# Tuning a nanobody against an Fe2OG dioxygenase domain-containing protein

The target is an Fe2OG dioxygenase domain-containing protein from Pseudomonadota.

Target sequence: MIREGIRGDLTQWLEPGESEACDEYLGVMDSLRQALNASLFLGLEDFECHFALYPPGAYYQKHVDRFRDDDARTVSAVLYLNDAWLPEHGGALRLHLPQRQVDIQPTGGSLVVFMSAGTEHEVLPASRDRLSLTGWFRRRNESLLQLS

Starting nanobody, numbered sequentially like the target: QVQLVESGGGSVQAGGSLRLSCAASGSTSSIYVMGWFRQAPGKEREGVAALHTDDGSTYYADSVKGRFTVSLDNAKNTVYLQMNSLKPEDTALYYCAAFEPSELLFALGNEYTYWGQGTQVTVSA

In silico complex, binder last:
């Protein structure tokens, strides 16, 4: 069952030219896009991201970022922006890997990168505001480009 | 838990053909990308071709498009690289690699989970 409470964050999409720091991040992500294409031949064409703010108690239930063949999202990237994060604050990104579960604290400066279709994950509730830049490398989706 | 064994390398004159094979064994069901790489003396290792196992799509570096073909035999868990119209600049140590998306992606150039031992291809003028 899908509920409006599946994701409890507030979002704001990032546009080029908003700040020097944002432009620097987008430049680093473009370099990562090129490297992933050269090694995995993923055909990544762009990167889109938004700020995500989870207020205290907000969460995102277990999901994958790419559900359907018509979704162009291929690689997920999350940069955390929180100062002085402690384990008692909660708010881990919980990754459900085939043989283990990994909790990643949303410590500022940490970058987490994973395949959008294959990595089940959730955002656990935190006791304080939890801020990130959440984004996706996208490839051309031939199904979406097909004209009838 | 996956082993990759390459074969088919050798020496050939320019214009000739070779077919490389990469037999995969072990727990192969989670493999998403099977890739071929090459490294010439004094050069960085580069991607040559790849096959995505989810939809069978194939991809090629610009330098080999139209000359090389990657294919998969699911019954044998074997990936092939058919190399036609070979040139001296194709001379390199060729590696098979497999990507399993069960881990976080790490540093550039180290995304592939499993690697073969490499097989030498030498193309004489």
């Amino acid at each position: 069952m899908i509920r409006e409470g599946i994701r409890g964050d507030l979002t704001q999409w990032l546009e080029p030219g908003e700040s020097e720091a944002c432009d620097e991040y987008l430049g680093v992500m473009d370099s990562l896009r090129q490297a992933l294409n050269a090694s995995l031949f993923l055909g990544l064409e762009d990167f889109e991201c938004h700020f995500a703010l989870y207020p205290p108690g907000a969460y995102y239930q277990k999901h994958v970022d790419r559900f359907r063949d018509d979704d162009a999202r291929t690689v997920s990237a999350v940069l955390y922006l929180n100062d002085a994060w402690l384990p008692e604050h909660g708010g881990a990104l919980r990754l459900h890997l085939p043989q283990r579960q990994v909790d990643i604290q949303p410590t500022g400066g940490s970058l987490v990168v994973f395949m959008s279709a294959g990595t089940e994950h959730e955002v656990l509730p935190a006791s304080r505001d939890r801020l990130s830049l959440t984004g996706w490398f996208r490839r051309r989706n031939e199904s979406l480009l097909q004209l009838s | 838990q996956v082993q990759l064994v390459e074969s088919g390398g050798g020496s050939v004159q320019a214009g000739g053909s070779l077919r490389l094979s990469c037999a995969a064994s072990g727990s192969t069901s989670s493999i998403y990308v099977m890739g071929w790489f090459r490294q010439a003396p004094g050069k960085e290792r580069e991607g040559v071709a790849a096959l995505h196992t989810d939809d069978g799509s194939t991809y090629y570096a610009d330098s080999v498009k139209g000359r090389f073909t990657v294919s998969l035999d699911n019954a044998k868990n074997t990936v092939y690289l058919q190399m036609n119209s070979l040139k001296p600049e194709d001379t390199a140590l060729y590696y098979c690699a497999a990507f399993e998306p069960s881990e976080l992606l790490f540093a550039l150039g180290n995304e592939y989970t499993y690697w073969g031992q490499g097989t030498q291809v030498t193309v004489s003028a």

All structures and binding outcomes here are computer predictions, not measurements.

## 1. What happens with aspartate in place of His52 and tyrosine in place of Glu103?

Computed binding goes down. The binder's His52, in CDR2, hydrogen-bonds to the backbone of target Leu40 and Phe41 and rests against Leu42, while its Glu103, in CDR3, forms a salt bridge with target Arg100. The variant has no reliable pose, and either swap could be responsible. The starting sequence remains the working design.

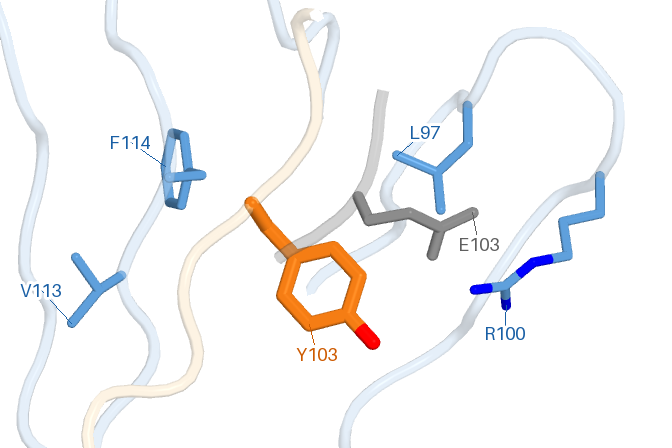
Tyrosine in place of Glu103, overlaid on the earlier pose near target Leu97, Arg100, Val113 and Phe114, with the old side chain gray, the new one orange and target residues blue. Here and below, any dashes link polar atoms that lie close in one sampled model; only those that persist from model to model count as bonds in the text.

## 2. What about serine in place of Glu103?

The predicted effect is positive, and serine is carried forward. The salt bridge to target Arg100 disappears, and Ser103 finds no lasting partner. The pose shifts, however: binder Leu104 now lies against the target's strand residues Val113, Phe114 and Met115, while binder Leu105 loses its packing on Val113. A small side chain may let the loop settle in a way worth more than the charge pair.

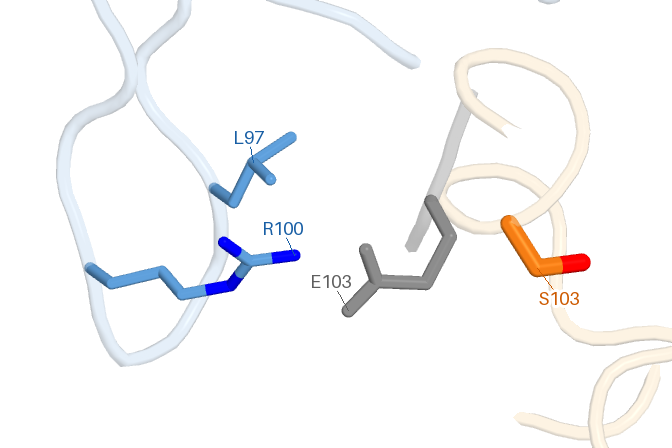
Serine in place of Glu103, with target Leu97 and Arg100.

## 3. Does aspartate in place of Thr113 matter?

Computed binding hardly changes, so the working design keeps threonine. Neither residue at this CDR3 position holds a contact with the target. The pose moves, with binder Leu104 trading target Val113, Phe114 and Met115 for Leu95, and binder Leu105 returning to Val113. The arrangements appear about equally favorable.

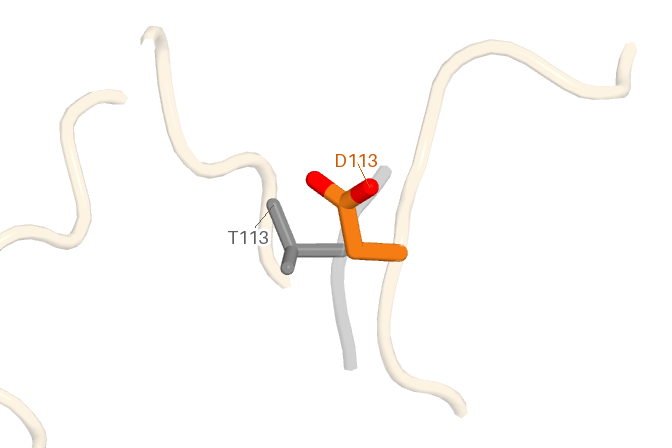
Aspartate in place of Thr113, with no target residue close enough to draw.

## 4. How does leucine in place of Glu100 fare?

This swap is predicted to be harmful and is dropped. The binder's Glu100, in CDR3, has no consistent target contact at this stage, and the leucine variant cannot be placed with confidence. The contacts do not explain the decline.

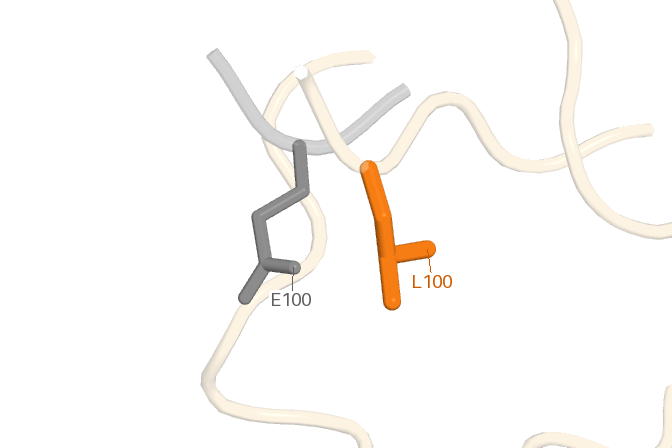
Leucine in place of Glu100, with no target residue near enough to show.

## 5. What comes of asparagine in place of Tyr32, asparagine in place of Leu108 and lysine in place of Tyr112?

The variant is expected to be a much weaker binder and is set aside. In the working design, CDR1's Tyr32 only grazes target Leu42 and Arg139. In CDR3, Leu108 sits against target Leu32 and Val113, and Tyr112 covers Ser39 and Leu40 while hydrogen-bonding to the Ser39 backbone. No dependable pose survives. Polar replacements probably suit this largely hydrophobic surface poorly, though the swaps cannot be judged separately.

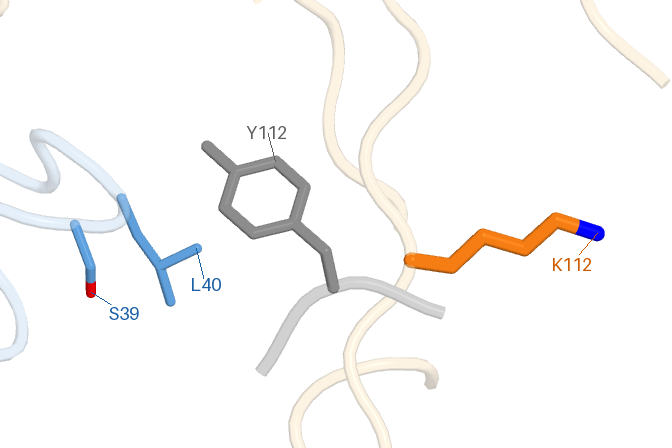
Lysine in place of Tyr112, beside target Ser39 and Leu40.

## 6. What follows from leucine in place of Glu100 with alanine in place of Pro101?

The predicted effect is negative, and neither swap is kept. The binder's Pro101 leans on target Met115, whereas Glu100 has no regular partner, and the variant's pose is uncertain. Leucine alone was already unfavorable in round 4, so this says little against alanine.

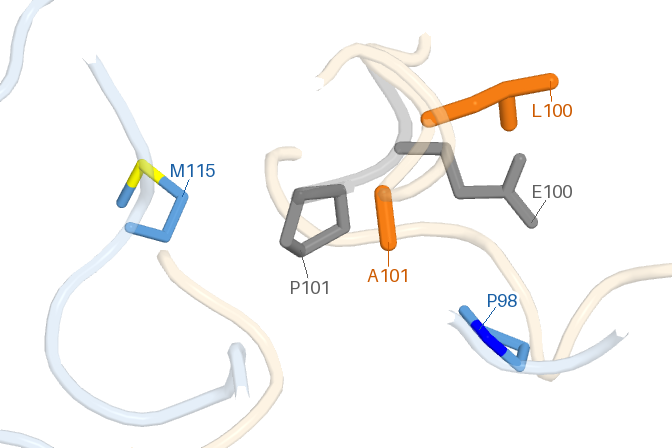
Alanine in place of Pro101 and leucine in place of Glu100, with target Pro98 and Met115.

## 7. What about isoleucine in place of Val33, leucine in place of Phe99 and arginine in place of Pro101?

Computed binding goes up, and all three swaps enter the working design. Ile33, in CDR1, brushes target Leu40, Phe41 and Leu42, where valine brushed only Leu40. In CDR3, Leu99 keeps phenylalanine's contact with target Met115 but gives up Leu40. Position 101 exchanges packing on Met115 for a backbone-to-backbone hydrogen bond with target Gly118. Unlike proline, arginine has a backbone NH to donate, which may help.

The pose also shifts. Binder Tyr32 gains target Thr74, and binder His52 engages Arg139 while losing its bond to Leu40. Binder Phe37 leaves target Ser39, and binder Leu104 leaves Val113. No single swap can take the credit.

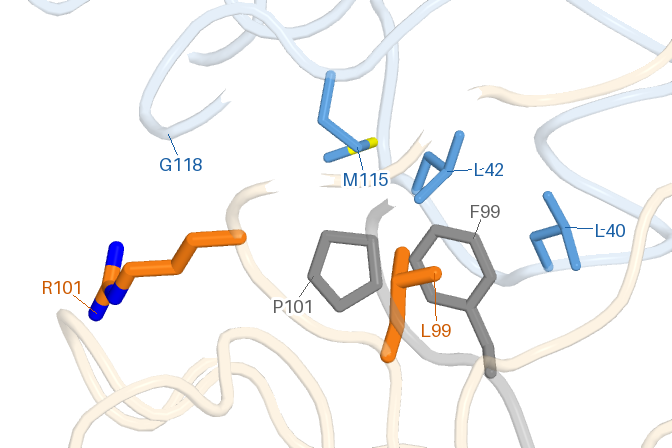
Leucine in place of Phe99 and arginine in place of Pro101, among target Leu40, Leu42, Met115 and Gly118.

## 8. What do phenylalanine in place of Leu99 and glutamine in place of Tyr112 do?

Computed binding goes down sharply, and the working design stands. Binder Leu99 rests on target Met115, while Tyr112 now both covers target Leu40 and hydrogen-bonds to its backbone. The variant has no trustworthy pose. Earlier designs accommodated Phe99, so the lost tyrosine ring is the likelier cause, although phenylalanine may fit the shifted pose less well.

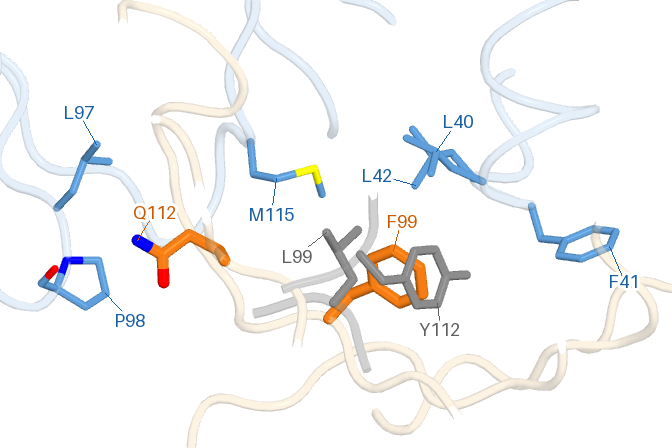
Phenylalanine in place of Leu99 and glutamine in place of Tyr112, overlaid on the earlier pose near target Leu40, Phe41, Pro98 and Met115.

## 9. And glutamate in place of Ser57, phenylalanine in place of Leu99 and asparagine in place of Tyr112?

This combination is predicted to be very harmful and is discarded. Binder Ser57, in CDR2, just reaches target Arg139, but without a credible pose there is no evidence that glutamate pairs with it. The other swaps again alter the residues facing target Met115 and Leu40. Every variant lacking Tyr112 has fared much worse, which suggests that it matters, though it never changes alone.

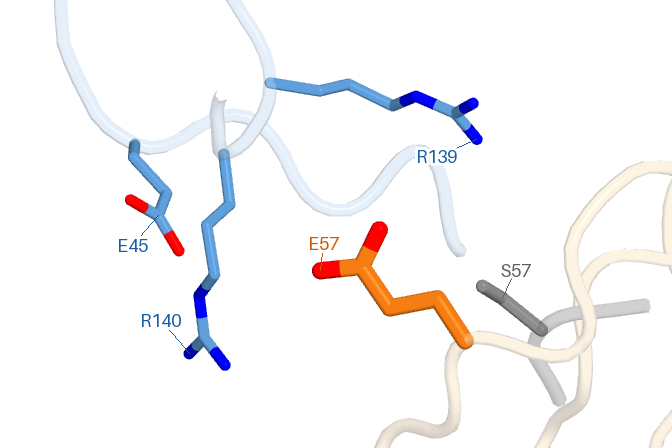
Glutamate in place of Ser57, near target Glu45, Arg139 and Arg140.

## 10. What does methionine in place of Ser102 change?

The result is expected to be a weaker binder, so serine stays. Both side chains at this CDR3 position lie against target Pro98 and Gly118, but only serine hydrogen-bonds to the Gly118 backbone. With methionine, binder Arg101 also loses its bond to Gly118, Ser103 its bond to target Thr119, and Leu99 its contact with Met115. A bulky residue without a hydroxyl seems to unseat this stretch of the loop.

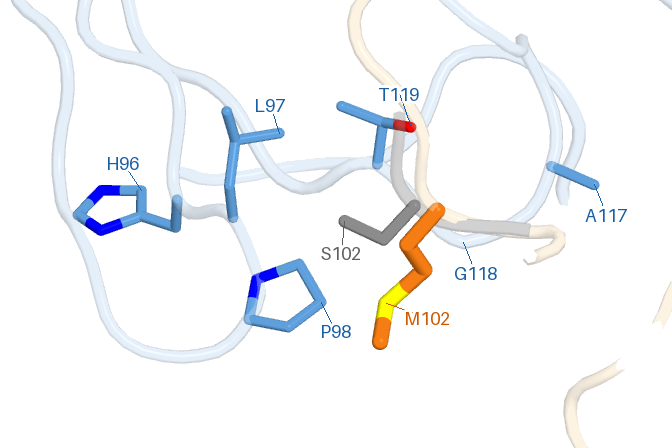
Methionine in place of Ser102, with target Pro98, Ala117, Gly118 and Thr119.

## 11. How do alanine in place of Arg101 and aspartate in place of Phe106 fare?

The predicted effect is strongly positive, and both swaps are carried forward. Ala101 keeps the backbone hydrogen bond to target Gly118, so that bond does not need arginine's side chain. Position 106, also in CDR3, has no persistent target contact before or after. Elsewhere, binder Tyr32 gains a hydrogen bond to target Arg66 and packing against Ala117. Shedding a long side chain or an unused hydrophobic ring might help the loop settle, but their contributions cannot be separated.

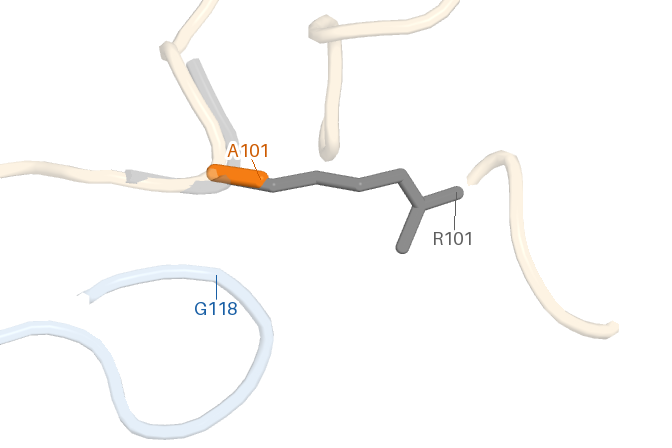
Alanine in place of Arg101, next to target Gly118.

## 12. What does leucine in place of Glu100 do in this setting?

Computed binding goes down, and glutamate is retained. Binder Glu100 now packs against target Pro98, whereas leucine only skims Pro98 and Met115. Binder Ala101 gains a backbone hydrogen bond with target Thr119, without a net benefit. Looser packing may contribute, but it cannot explain round 4, where glutamate had no such contact.

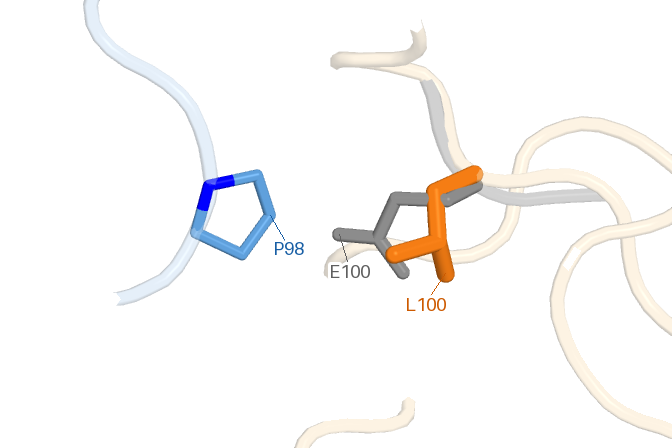
Leucine in place of Glu100, beside target Pro98.

## 13. What is the effect of proline in place of Leu108?

It is predicted to be severely harmful, and leucine remains. Binder Leu108 no longer has a stable target contact in the working design, yet the proline variant has no convincing pose. Proline restricts the backbone and removes its NH, so it may distort CDR3.

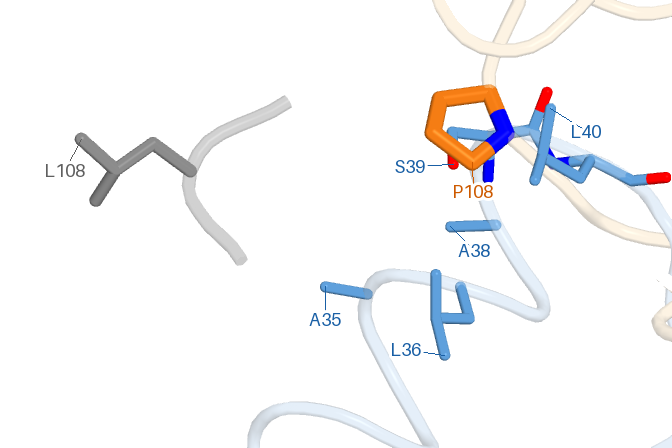
Proline in place of Leu108, overlaid on the earlier pose near target Ala35, Leu36, Ser39 and Leu40.

## 14. Does valine in place of Ile33 make a difference?

The swap is predicted to be harmless but brings no gain, so the working design keeps isoleucine. Valine still lightly touches target Leu40 and Leu42 but misses Phe41, and binder Glu100 loses its packing on target Pro98. Either branched residue seems adequate, hinting that Ile33 was not the main source of round 7's improvement.

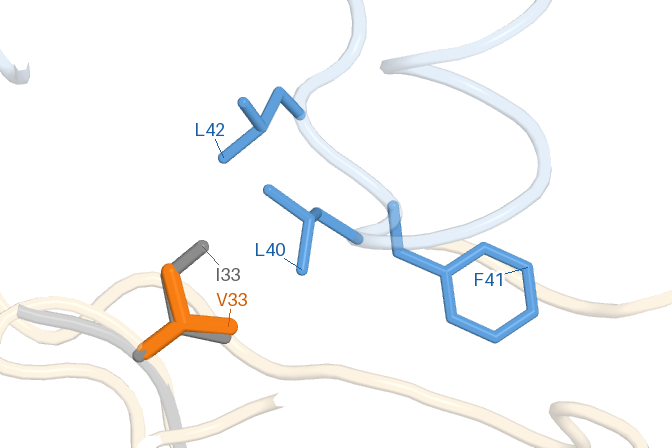
Valine in place of Ile33, with target Leu40, Phe41 and Leu42.

## 15. What happens with proline in place of Ala107 and leucine in place of Asn110?

The variant is expected to be a far weaker binder and is not kept. In CDR3, Ala107 makes glancing contact with target Leu32 and Leu111, and Asn110 lies against target Leu40. The new pose is unreliable. Proline may strain the loop, as suspected in round 13, but the loss of asparagine could matter too.

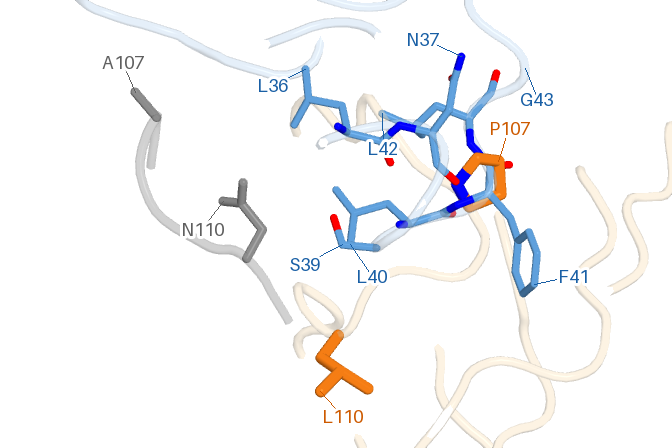
Proline in place of Ala107 and leucine in place of Asn110, overlaid on the earlier pose near target Leu36, Ser39, Leu40 and Phe41.

## 16. What about leucine in place of Glu100 with aspartate in place of Thr113?

The predicted effect is roughly neutral, leaving the working design unchanged. Here leucine packs against target Pro98 as glutamate does, Asp113 stays out of steady contact, and binder Ser102 loses its hydrogen bond to target Gly118. Aspartate restores the negative charge that leucine removes, which might explain why the penalty of round 12 is absent, but the contacts do not establish this.

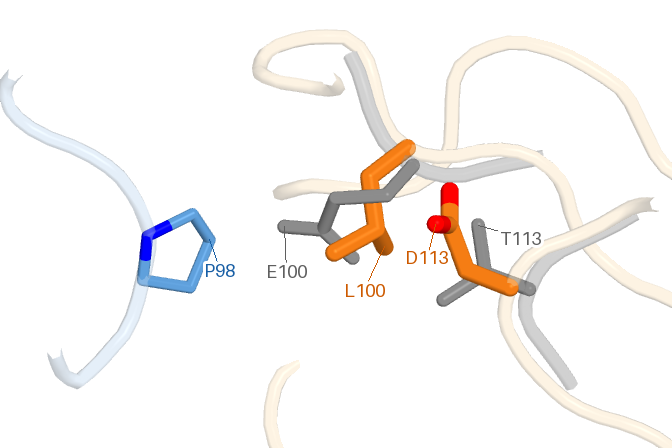
Leucine in place of Glu100 and aspartate in place of Thr113, with target Pro98.

## Which design comes out best, and what does this target want?

The best design is the one from round 11, carrying Ile33, Leu99, Ala101, Ser103 and Asp106. It has a confidently modelled interface and is expected to be a much stronger binder than the starting nanobody.

Final sequence: QVQLVESGGGSVQAGGSLRLSCAASGSTSSIYIMGWFRQAPGKEREGVAALHTDDGSTYYADSVKGRFTVSLDNAKNTVYLQMNSLKPEDTALYYCAALEASSLLDALGNEYTYWGQGTQVTVSA

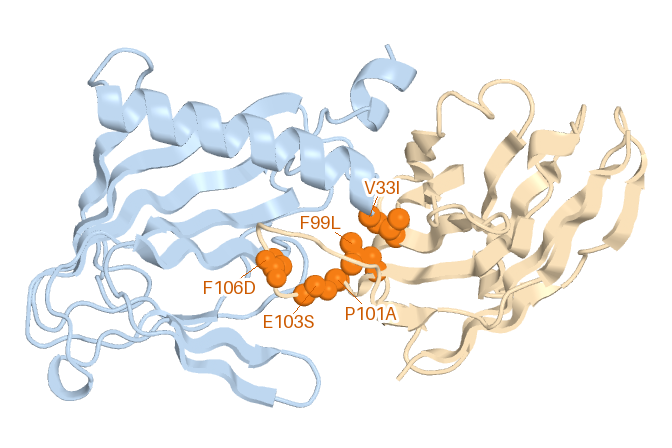
The final complex, with the target pale blue, the binder pale orange and side chains that differ from the start as orange spheres.

The predictions favor a CDR3 with small residues at 101 to 103. Binder Ala101 and Ser102 hydrogen-bond to the backbone of target Gly118, and Ser103 bonds through its own backbone to Met115 and Thr119. Leucines on either side cover the target's hydrophobic strands: Leu99 meets Met115, Leu104 meets Leu95, and Leu105 meets Val75, Val113, Phe114 and Met115, also pairing with the Val113 backbone.

Around target Leu40 to Leu42, the favored design relies largely on rings. Binder Tyr112, alongside Asn110, covers Leu40, Tyr59 and Ala50 meet Phe41, and His52 bonds to the Phe41 backbone while resting on Leu42. Target Arg66 and Arg139 are met by hydrogen bonds from binder Tyr32 and by salt bridges from acidic CDR2 residues, Asp54 reaching both and Asp55 reaching Arg139. Several of these positions were never varied, so their support is structural only.

The predictions argue against methionine at binder position 102, proline at 108 and leucine alone at 100. With less certainty, because other swaps came along, they also disfavor proline at 107 and replacing Tyr112 with a non-aromatic polar residue.